# Substitutions in a nanobody against a glutaredoxin domain-containing protein

The target, a glutaredoxin domain-containing protein: MTNVATVYSTTTCPYCTMMKNYLTEQNIEFEEVLLTTEEEKKKLVEETGQMGVPQTKLNGKWILGFNPEAVQEALKG

The starting nanobody, numbered sequentially along its chain: QVQLVESGGALVQPGGSLRLSCAASGFTISTYDMRWYRQAPGKEREWVAVIAAGGGVTTYEDSVKGRFTISRDDARNTVYLQMNSLKPEDTAVYYCAADRVLEGNFYNFDEDELHWGQGTQVTVSS

The predicted pose of the binder on its target:
Amino acid sequence: MTNVATVYSTTTCPYCTMMKNYLTEQNIEFEEVLLTTEEEKKKLVEETGQMGVPQTKLNGKWILGFNPEAVQEALKG
Amino acid sequence: QVQLVESGGALVQPGGSLRLSCAASGFTISTYDMRWYRQAPGKEREWVAVIAAGGGVTTYEDSVKGRFTISRDDARNTVYLQMNSLKPEDTAVYYCAADRVLEGNFYNFDEDELHWGQGTQVTVSS
């Protein structure tokens, strides 16, 4: 199993929709983790140091925000 | 001085419409995501809508979808909230907020880092 992304998101986040659309357009499989509690948000922040979404894990790399260039770099492995 | 000033709040009857404005000064909104929040008496402030910098993507809280429309006019440095089919539960003080877009287009969880307006009162009552 390679090139399966995990997208951490919230319902409020327009960039999360943009990232999911981008991944779909690029034929990159992904699963979405919708953060619904403050505890879930805190756990993500503890791991990445970033107070926001989307945060996407792909090929062992964290991609912060909607960032097509970072997605393409992560695919290069 | 960075400032957001909301206007347009009023008393309206259920089913009515209202357009809120949020005028920015001291900065240009073109590189900011703009958000509307509301706070009803005795309740916590809740998110209502977001419009991304550039204006192409909007998100709405479920209870206002189809009734409220957020828009921006970067040339006038102003953000709007068109509210249609108003209900008594929409009664609240409405706040505009600005979130500076950093590289990577990122929705910030930390509401203390936003620029906030002072609020405008909307009352929906017969």
């Amino acid at each position: 199993m390679t090139n399966v992304a995990t997208v951490y998101s919230t319902t409020t986040c327009p960039y999360c929709t943009m990232m999911k659309n981008y991944l779909t357009e690029q034929n990159i499989e992904f699963e979405e983790v919708l953060l619904t509690t403050e505890e879930e948000k805190k756990k993500l922040v503890e791991e990445t140091g970033q107070m926001g979404v989307p945060q996407t894990k792909l090929n062992g790399k964290w991609i912060l925000g909607f960032n097509p260039e970072a997605v393409q770099e992560a695919l290069k492995g | 001085q960075v400032q957001l000033v909301e206007s347009g709040g009023a008393l309206v009857q259920p089913g009515g419409s209202l357009r809120l404005s949020c005028a920015a000064s001291g900065f240009t909104i073109s590189t900011y995501d703009m958000r509307w929040y509301r706070q009803a008496p005795g309740k916590e402030r809740e998110w209502v809508a977001v419009i991304a910098a550039g204006g192409g993507v909007t998100t709405y809280e479920d209870s206002v979808k189809g009734r409220f429309t957020i828009s921006r006019d970067d040339a006038r440095n102003t953000v709007y909230l068109q509210m249609n089919s108003l209900k008594p539960e929409d009664t609240a003080v409405y706040y505009c907020a600005a979130d500076r877009v950093l590289e990577g287009n990122f929705y910030n969880f930390d509401e203390d880092e936003l620029h906030w307006g002072q609020g405008t009162q909307v009352t929906v009552s017969s």

All structures here are modeled, so every effect on binding is a prediction and not a measurement.

## 1. D33W and R100E

If D33W and R100E are made, the binder is predicted to bind the target less well than the starting design. Binder Asp33, in CDR1, lies against target Tyr15 and hydrogen-bonds to it, while Arg100 in CDR3 has no stable partner. The mutant cannot be placed reliably on the target. Trading a small hydrogen-bond acceptor for a bulky indole is a plausible cause, although the charge reversal may contribute.

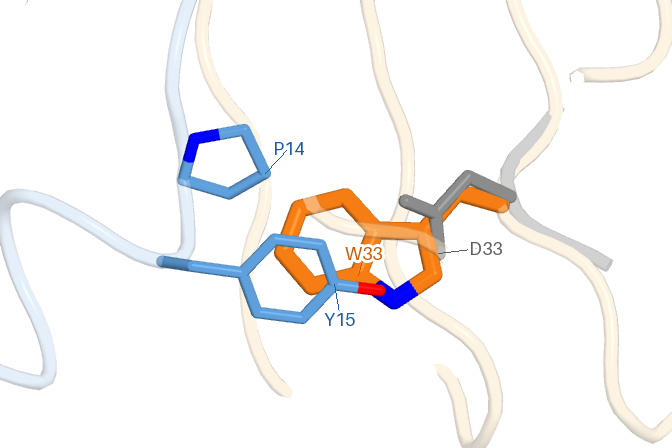
D33W laid onto the earlier design's pose, with the old side chain gray, the new one orange and target Pro14 and Tyr15 blue. Here and below, any dashes link polar atoms that lie close in one sampled model; a bond that most other predictions lack is treated as absent in the text.

## 2. T59I and N105D

With T59I and N105D, the modeled interface is likely worse than that of the starting design. Binder Thr59, in CDR2, hydrogen-bonds to the backbone of target Thr12 and touches Thr12 and Pro14. Binder Asn105, in CDR3, meets target Tyr15 and pairs with the Phe66 backbone. No dependable pose emerges, but isoleucine lacks threonine's hydroxyl and aspartate would bring charge beside aromatic rings, either of which could be costly.

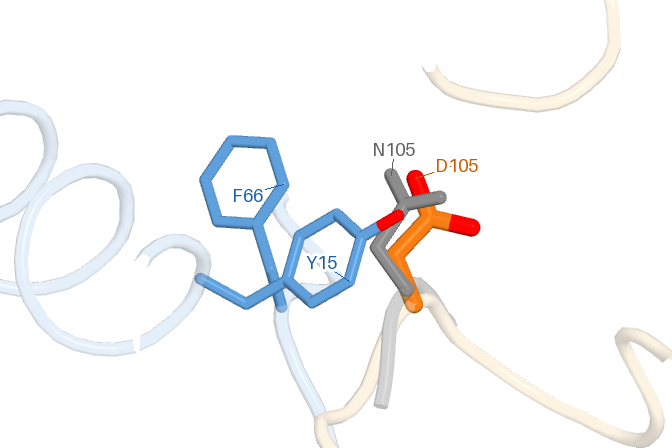
N105D with target Tyr15 and Phe66.

## 3. G104N and N105L

The mutant carrying G104N and N105L is predicted to have much higher affinity. Binder Leu105 keeps the backbone hydrogen bond to target Phe66 and rests against both Tyr15 and Phe66, suggesting that a nonpolar side chain suits this aromatic patch. Binder position 104 gives up its own backbone bond to Phe66 and just grazes target Leu64.

Elsewhere, binder Ala52 gains contact with target Pro14, while binder Phe106 and Tyr107 lose packing against target Met51 and Val53, respectively. The substitutions share the credit, and both are carried forward.

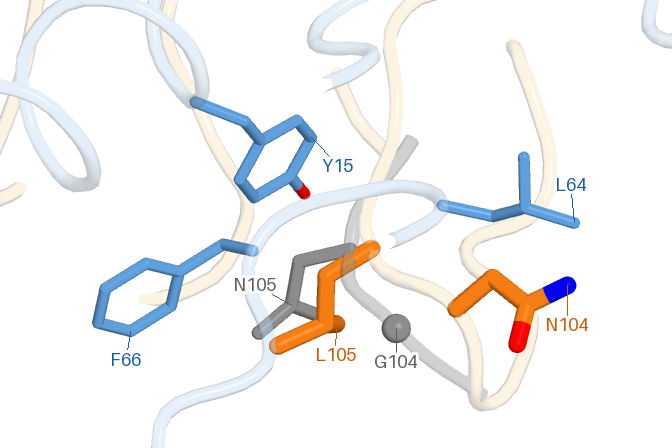
N105L and G104N with target Tyr15, Leu64 and Phe66.

## 4. L105F and Y107F

Together, L105F and Y107F push predicted binding sharply downward from the best design so far. Binder Phe105 still meets target Tyr15 and Phe66, but its backbone hydrogen bond is gone. Binder Phe107 retains tyrosine's contacts with target Thr12 and Cys13 and its backbone bond to Val53, and adds packing against Pro14 and Val53. The extra contact apparently cannot make up for the lost bond, the missing hydroxyl, or both.

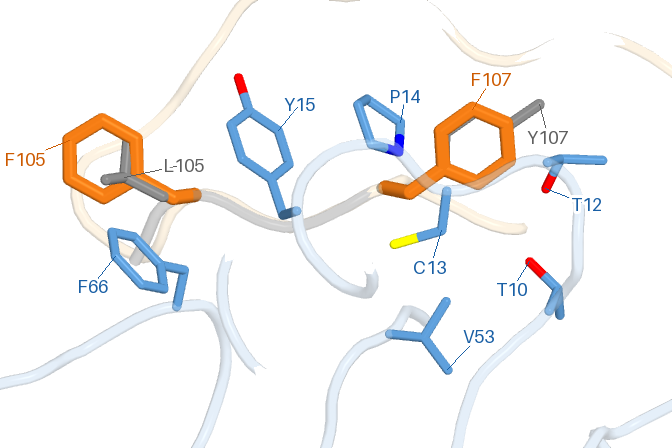
Y107F and L105F with target Thr12, Cys13, Pro14, Tyr15, Val53 and Phe66.

## 5. V57P and L105G

The verdict on V57P with L105G is improved predicted binding. In CDR2, Pro57 covers target Pro14 and Met18 as valine did, and its ring may stiffen the loop. Binder Gly105 gives up leucine's aromatic contacts but keeps the backbone bond to target Phe66. Binder Asn104, Phe106 and Tyr107 pick up packing against target Asn67, Met51 and Val53, respectively, which may compensate. This mutant becomes the best design so far.

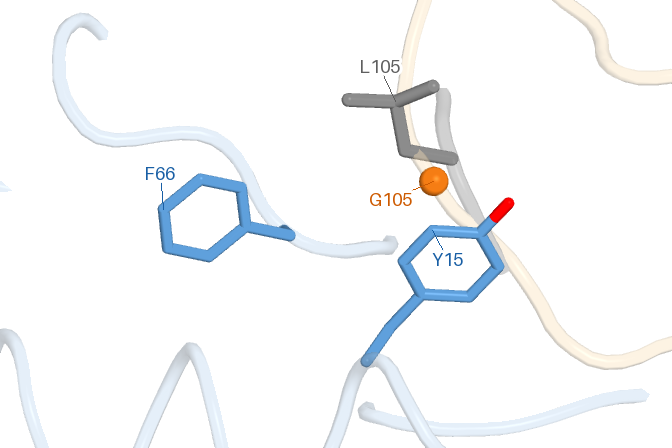
L105G with target Tyr15 and Phe66.

## 6. F106V and Y107S

If F106V and Y107S are made, the binder is expected to bind far more weakly. Binder Phe106 spans target Gln50 through Val53, whereas valine reaches only Gly52 and Leu64. Binder Ser107 keeps the backbone bond to target Val53 but packs against Cys13 alone. The damage extends to CDR2, where Pro57 parts from target Pro14, and Thr59 loses its hydrogen bond and packing with target Thr12. The large CDR3 rings thus appear to help seat the neighboring loop.

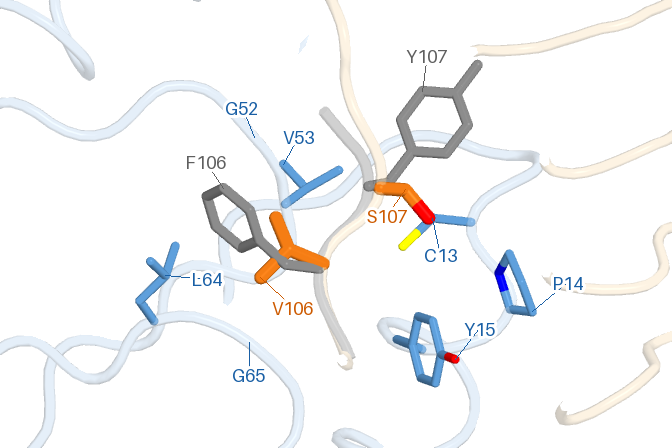
F106V and Y107S with target Cys13, Gly52, Val53 and Leu64.

## 7. P57V and N104G

With P57V and N104G, the modeled interface is likely much worse than that of the best design so far. Binder Val57 touches target Pro14 and Met18 just as proline does. Binder Gly104 loses asparagine's contact with target Asn67 and only brushes Phe66. These modest changes hardly explain so large a drop. Flexibility might, since the mutant removes a proline and leaves consecutive glycines at 104 and 105.

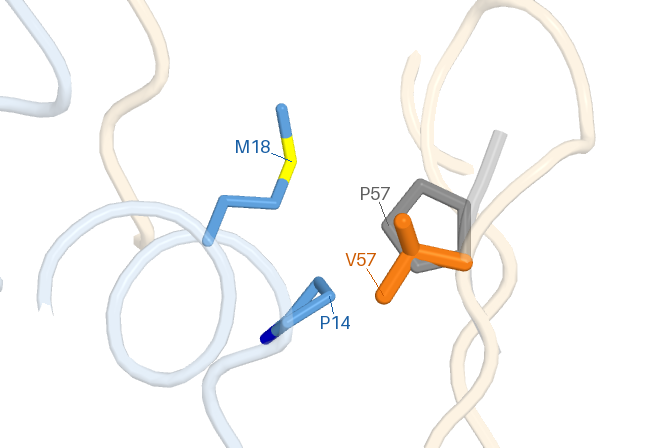
P57V with target Pro14 and Met18.

## 8. V50A and F109N

The combination of V50A and F109N is computed to reduce affinity greatly. Binder Val50 touches target Pro14. Binder Phe109 nestles among target Thr10, Leu35, Lys41, Met51, Gly52 and Val53, with a backbone hydrogen bond to Met51. The mutant has no trustworthy pose. Both substitutions remove nonpolar surface, and a small polar amide seems a poor replacement for a ring in such largely hydrophobic surroundings.

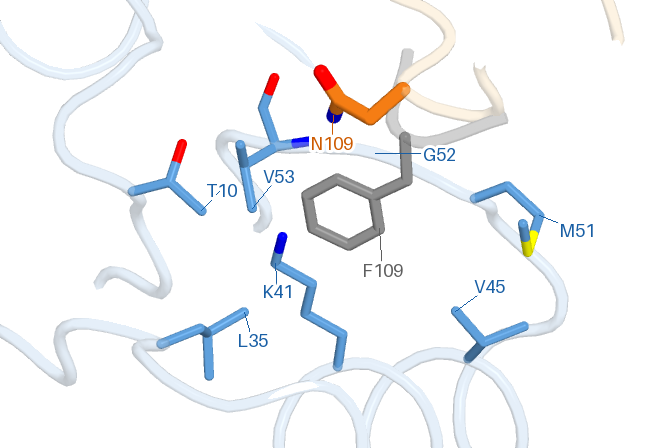
F109N laid onto the earlier design's pose, with target Thr10, Leu35, Lys41, Val45, Met51 and Val53.

## 9. D33W and G105F

For D33W with G105F, the verdict is much weaker predicted binding. Beforehand, binder Asp33 hydrogen-bonds to target Tyr15, and binder Gly105 pairs with the backbone of target Phe66. The mutant's placement is too uncertain to show what survives. Both new rings could crowd the region around Tyr15, and D33W also appears in mutant 1, which casts suspicion on it without isolating it.

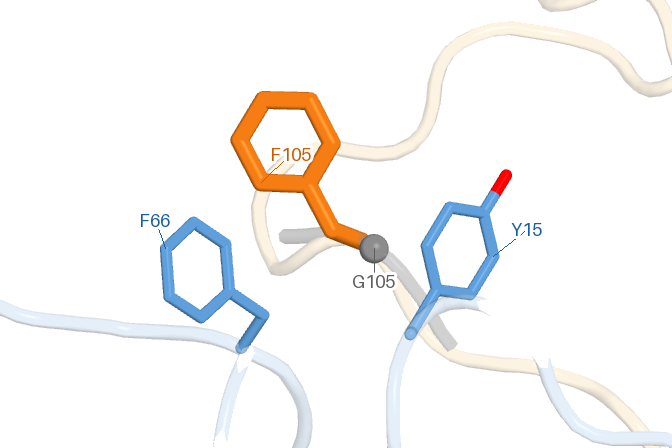
G105F with target Tyr15 and Phe66.

## 10. P57V and L102P

P57V and L102P drive predicted binding steeply downward. Binder position 57 keeps its contacts with target Pro14 and Met18, and position 102 has no lasting contact as either leucine or proline, so the contacts offer no explanation. Read alongside mutant 7, the result suggests that Pro57 helps shape CDR2, though a new proline could also distort CDR3.

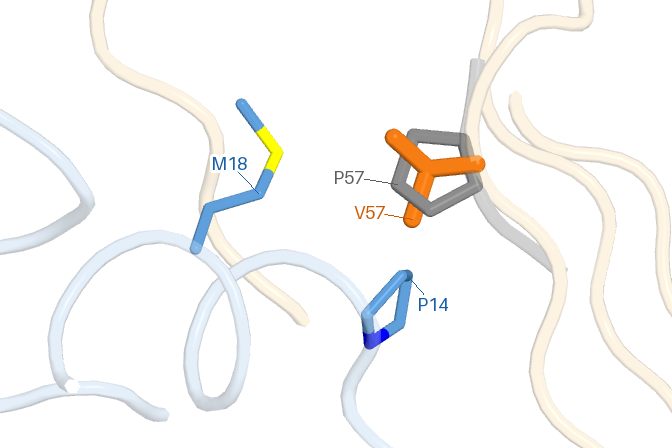
P57V with target Pro14 and Met18.

## 11. G54I and G105L

If G54I and G105L are made, the binder is predicted to bind the target better. In CDR2, Ile54 lightly touches target Tyr15 and Met18, where glycine had no regular contact. Binder Leu105 again lies against target Tyr15 and Phe66 with its backbone bond intact. The added nonpolar cover around Tyr15 seems to outweigh the contacts lost between binder Asn104 and target Asn67, and between binder Phe106 and target Val53. Both substitutions join the best design so far.

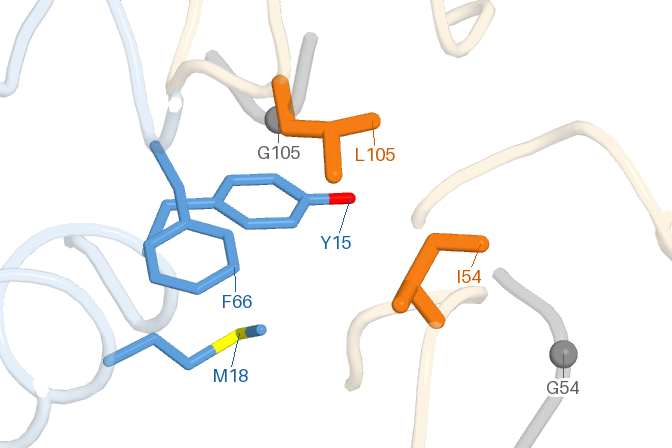
G105L and G54I with target Tyr15, Met18 and Phe66.

## 12. A53L and Y107K

The interface computed for A53L with Y107K is likely far poorer than that of the best design so far. Binder Ala53 only skims target Tyr15, while binder Tyr107 sits against target Thr12 and Cys13 and bonds to the Val53 backbone. Modeling settles on no clear arrangement for the mutant. A flexible, charged lysine probably cannot reproduce the fit of a flat ring, and leucine may need more room than position 53 offers.

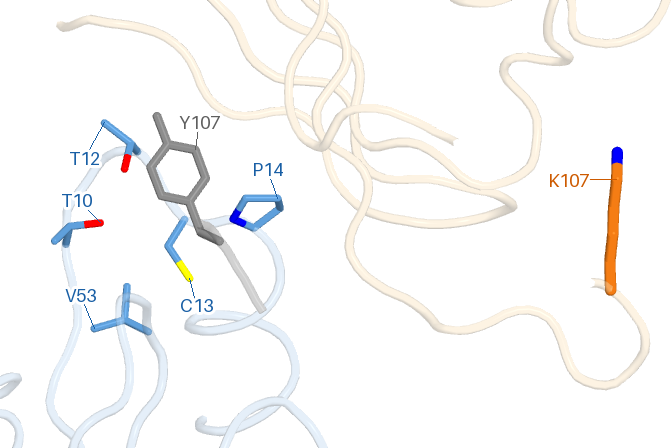
Y107K laid onto the earlier design's pose, with target Thr10, Thr12, Cys13, Pro14 and Val53.

## 13. F106L and Y107T

The F106L and Y107T mutant is predicted to have much lower affinity. It replaces the binder rings that cover target Gly52 and Leu64 (Phe106) and target Thr12 and Cys13 (Tyr107), and its new contacts cannot be assigned with confidence. As in mutant 6, smaller side chains seem unable to stand in for the aromatic pair, even when position 106 stays hydrophobic.

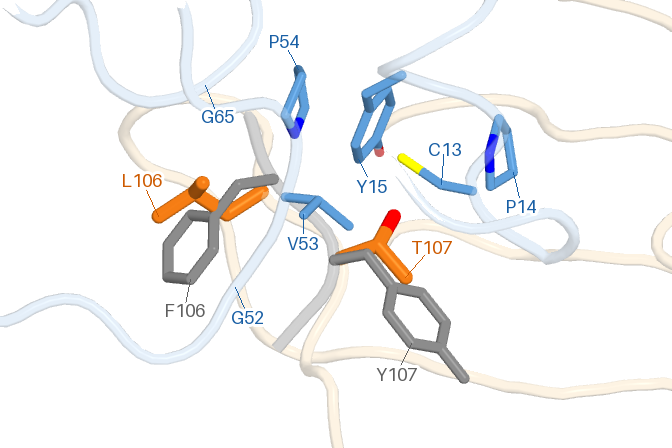
F106L and Y107T with target Cys13, Pro14, Gly52 and Val53.

## 14. N108Y and F109N

In combination, N108Y and F109N send expected binding far downward. Binder Asn108 makes only glancing contact with target Met51 and Gly52, whereas binder Phe109 is surrounded by those residues and by target Thr10, Lys41, Val45 and Val53. No convincing pose results. F109N is shared with mutant 8, which points to the lost ring as the likelier cause, and a tyrosine next door does not rescue the design.

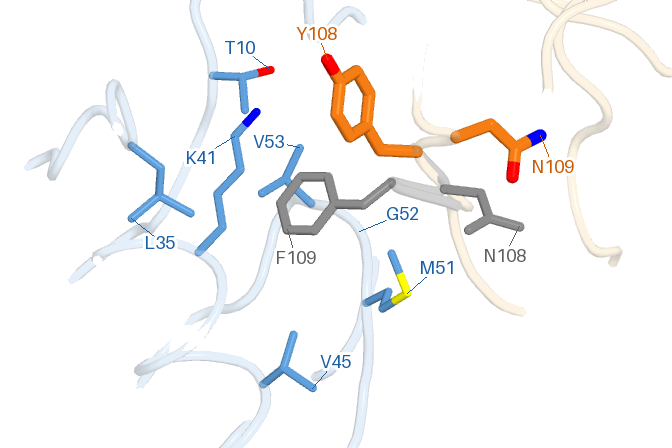
F109N and N108Y with target Thr10, Lys41, Val45, Met51, Gly52 and Val53.

## 15. V101M and L105F

The verdict on V101M with L105F is weaker predicted binding. Binder position 101 grazes target Tyr15 before and after. Binder Phe105 keeps leucine's contacts with target Tyr15 and Phe66, this time including the backbone bond. Binder Asn104 even gains a backbone bond to Phe66, and binder Phe106 regains target Val53. The contacts therefore do not explain the decline, although a rigid ring at 105 may fit less comfortably than leucine.

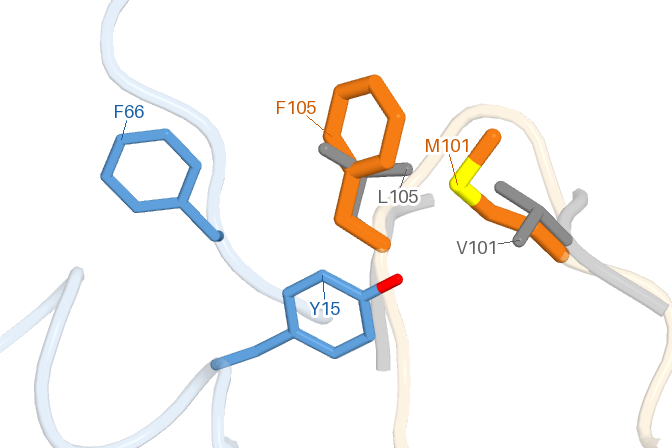
L105F and V101M with target Tyr15 and Phe66.

## 16. N104D and Y107R

If N104D and Y107R are made, the binder is expected to bind much less well. In the best design so far, binder Asn104 leans on target Leu64, and binder Tyr107 on target Thr12 and Cys13. The mutant's binding geometry is unresolved. Both substitutions bring charge to uncharged parts of the target, where the cost of shedding water would probably go unrepaid.

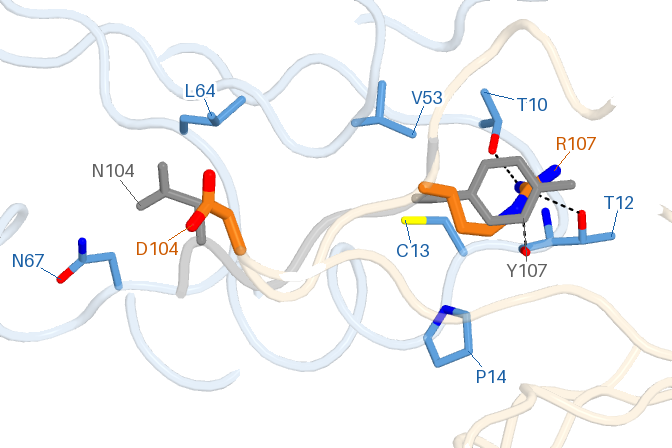
Y107R and N104D with target Thr12, Cys13, Val53, Leu64 and Asn67.

## 17. Y107F and N108D

With Y107F and N108D, the modeled interface is likely far worse than that of the best design so far. Binder Phe107 preserves the contacts with target Thr12 and Cys13 and the bond to Val53, and binder Asp108 still brushes target Met51 and Gly52. Framework Trp47 loses touch with target Thr11, which seems too little to explain the drop. Mutant 4 also carries Y107F, so the hydroxyl may matter in a way the contacts do not reveal, though the new charge at 108 could also be responsible.

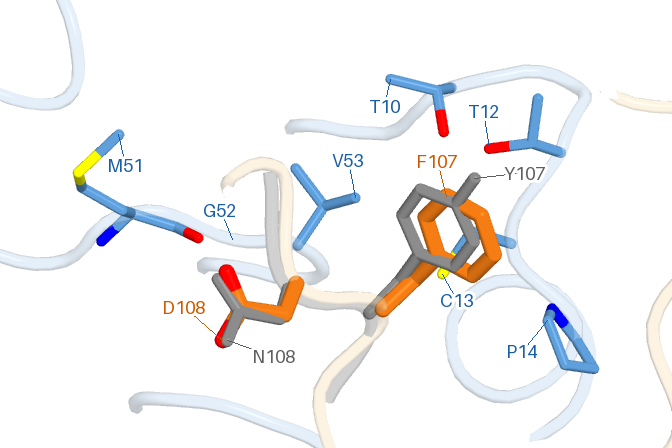
Y107F and N108D with target Thr12, Cys13, Met51, Gly52 and Val53.

## What the target wants from a binder

The best design overall comes from mutant 11: QVQLVESGGALVQPGGSLRLSCAASGFTISTYDMRWYRQAPGKEREWVAVIAAIGGPTTYEDSVKGRFTISRDDARNTVYLQMNSLKPEDTAVYYCAADRVLENLFYNFDEDELHWGQGTQVTVSS

It differs from the start by G54I, V57P, G104N and N105L, is predicted to bind far better, and has a confidently modeled interface.

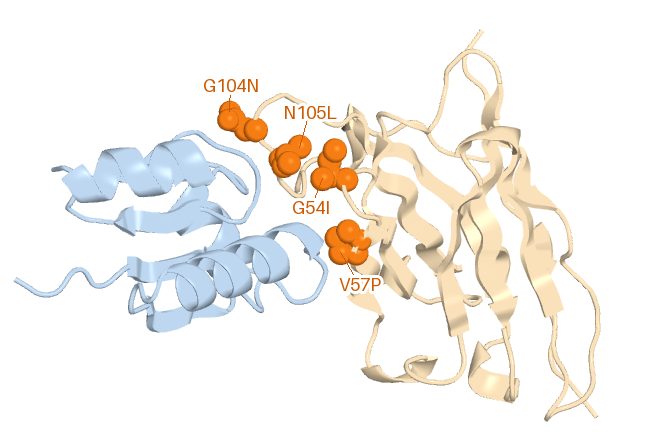
The whole final complex, with the target pale blue, the binder pale orange and the side chains that differ from the start as orange spheres.

The predictions favor a CDR3 that combines backbone pairing with large, uncharged side chains. Binder positions 105, 107 and 109 hydrogen-bond to the backbones of target Phe66, Val53 and Met51, respectively. Binder Phe106 covers target Gly52 and Leu64, binder Tyr107 lies on target Thr12 and Cys13, and binder Phe109 fills the hollow around target Val45 and Met51. Leucine at 105 suits the aromatic patch, although glycine is tolerated, and asparagine is the favored neighbor at 104.

Outside CDR3, the models favor small polar side chains where hydrogen bonds form, from binder Asp33 to target Tyr15 and from binder Thr59 to target Thr12. Binder Trp47, Val50, Ala52 and Pro57 supply nonpolar cover for the target's Thr11 to Met18 segment, with Ile54 at the edge.

The predictions disfavor mutants that shrink the rings at binder positions 106, 107 or 109, remove the Tyr107 hydroxyl, or add charge at 104, 105, 107 or 108. The same holds for tryptophan at 33, phenylalanine at 105 and a return to valine at 57. Because the substitutions come in pairs, each preference is an inference, firmest where it recurs with different partners.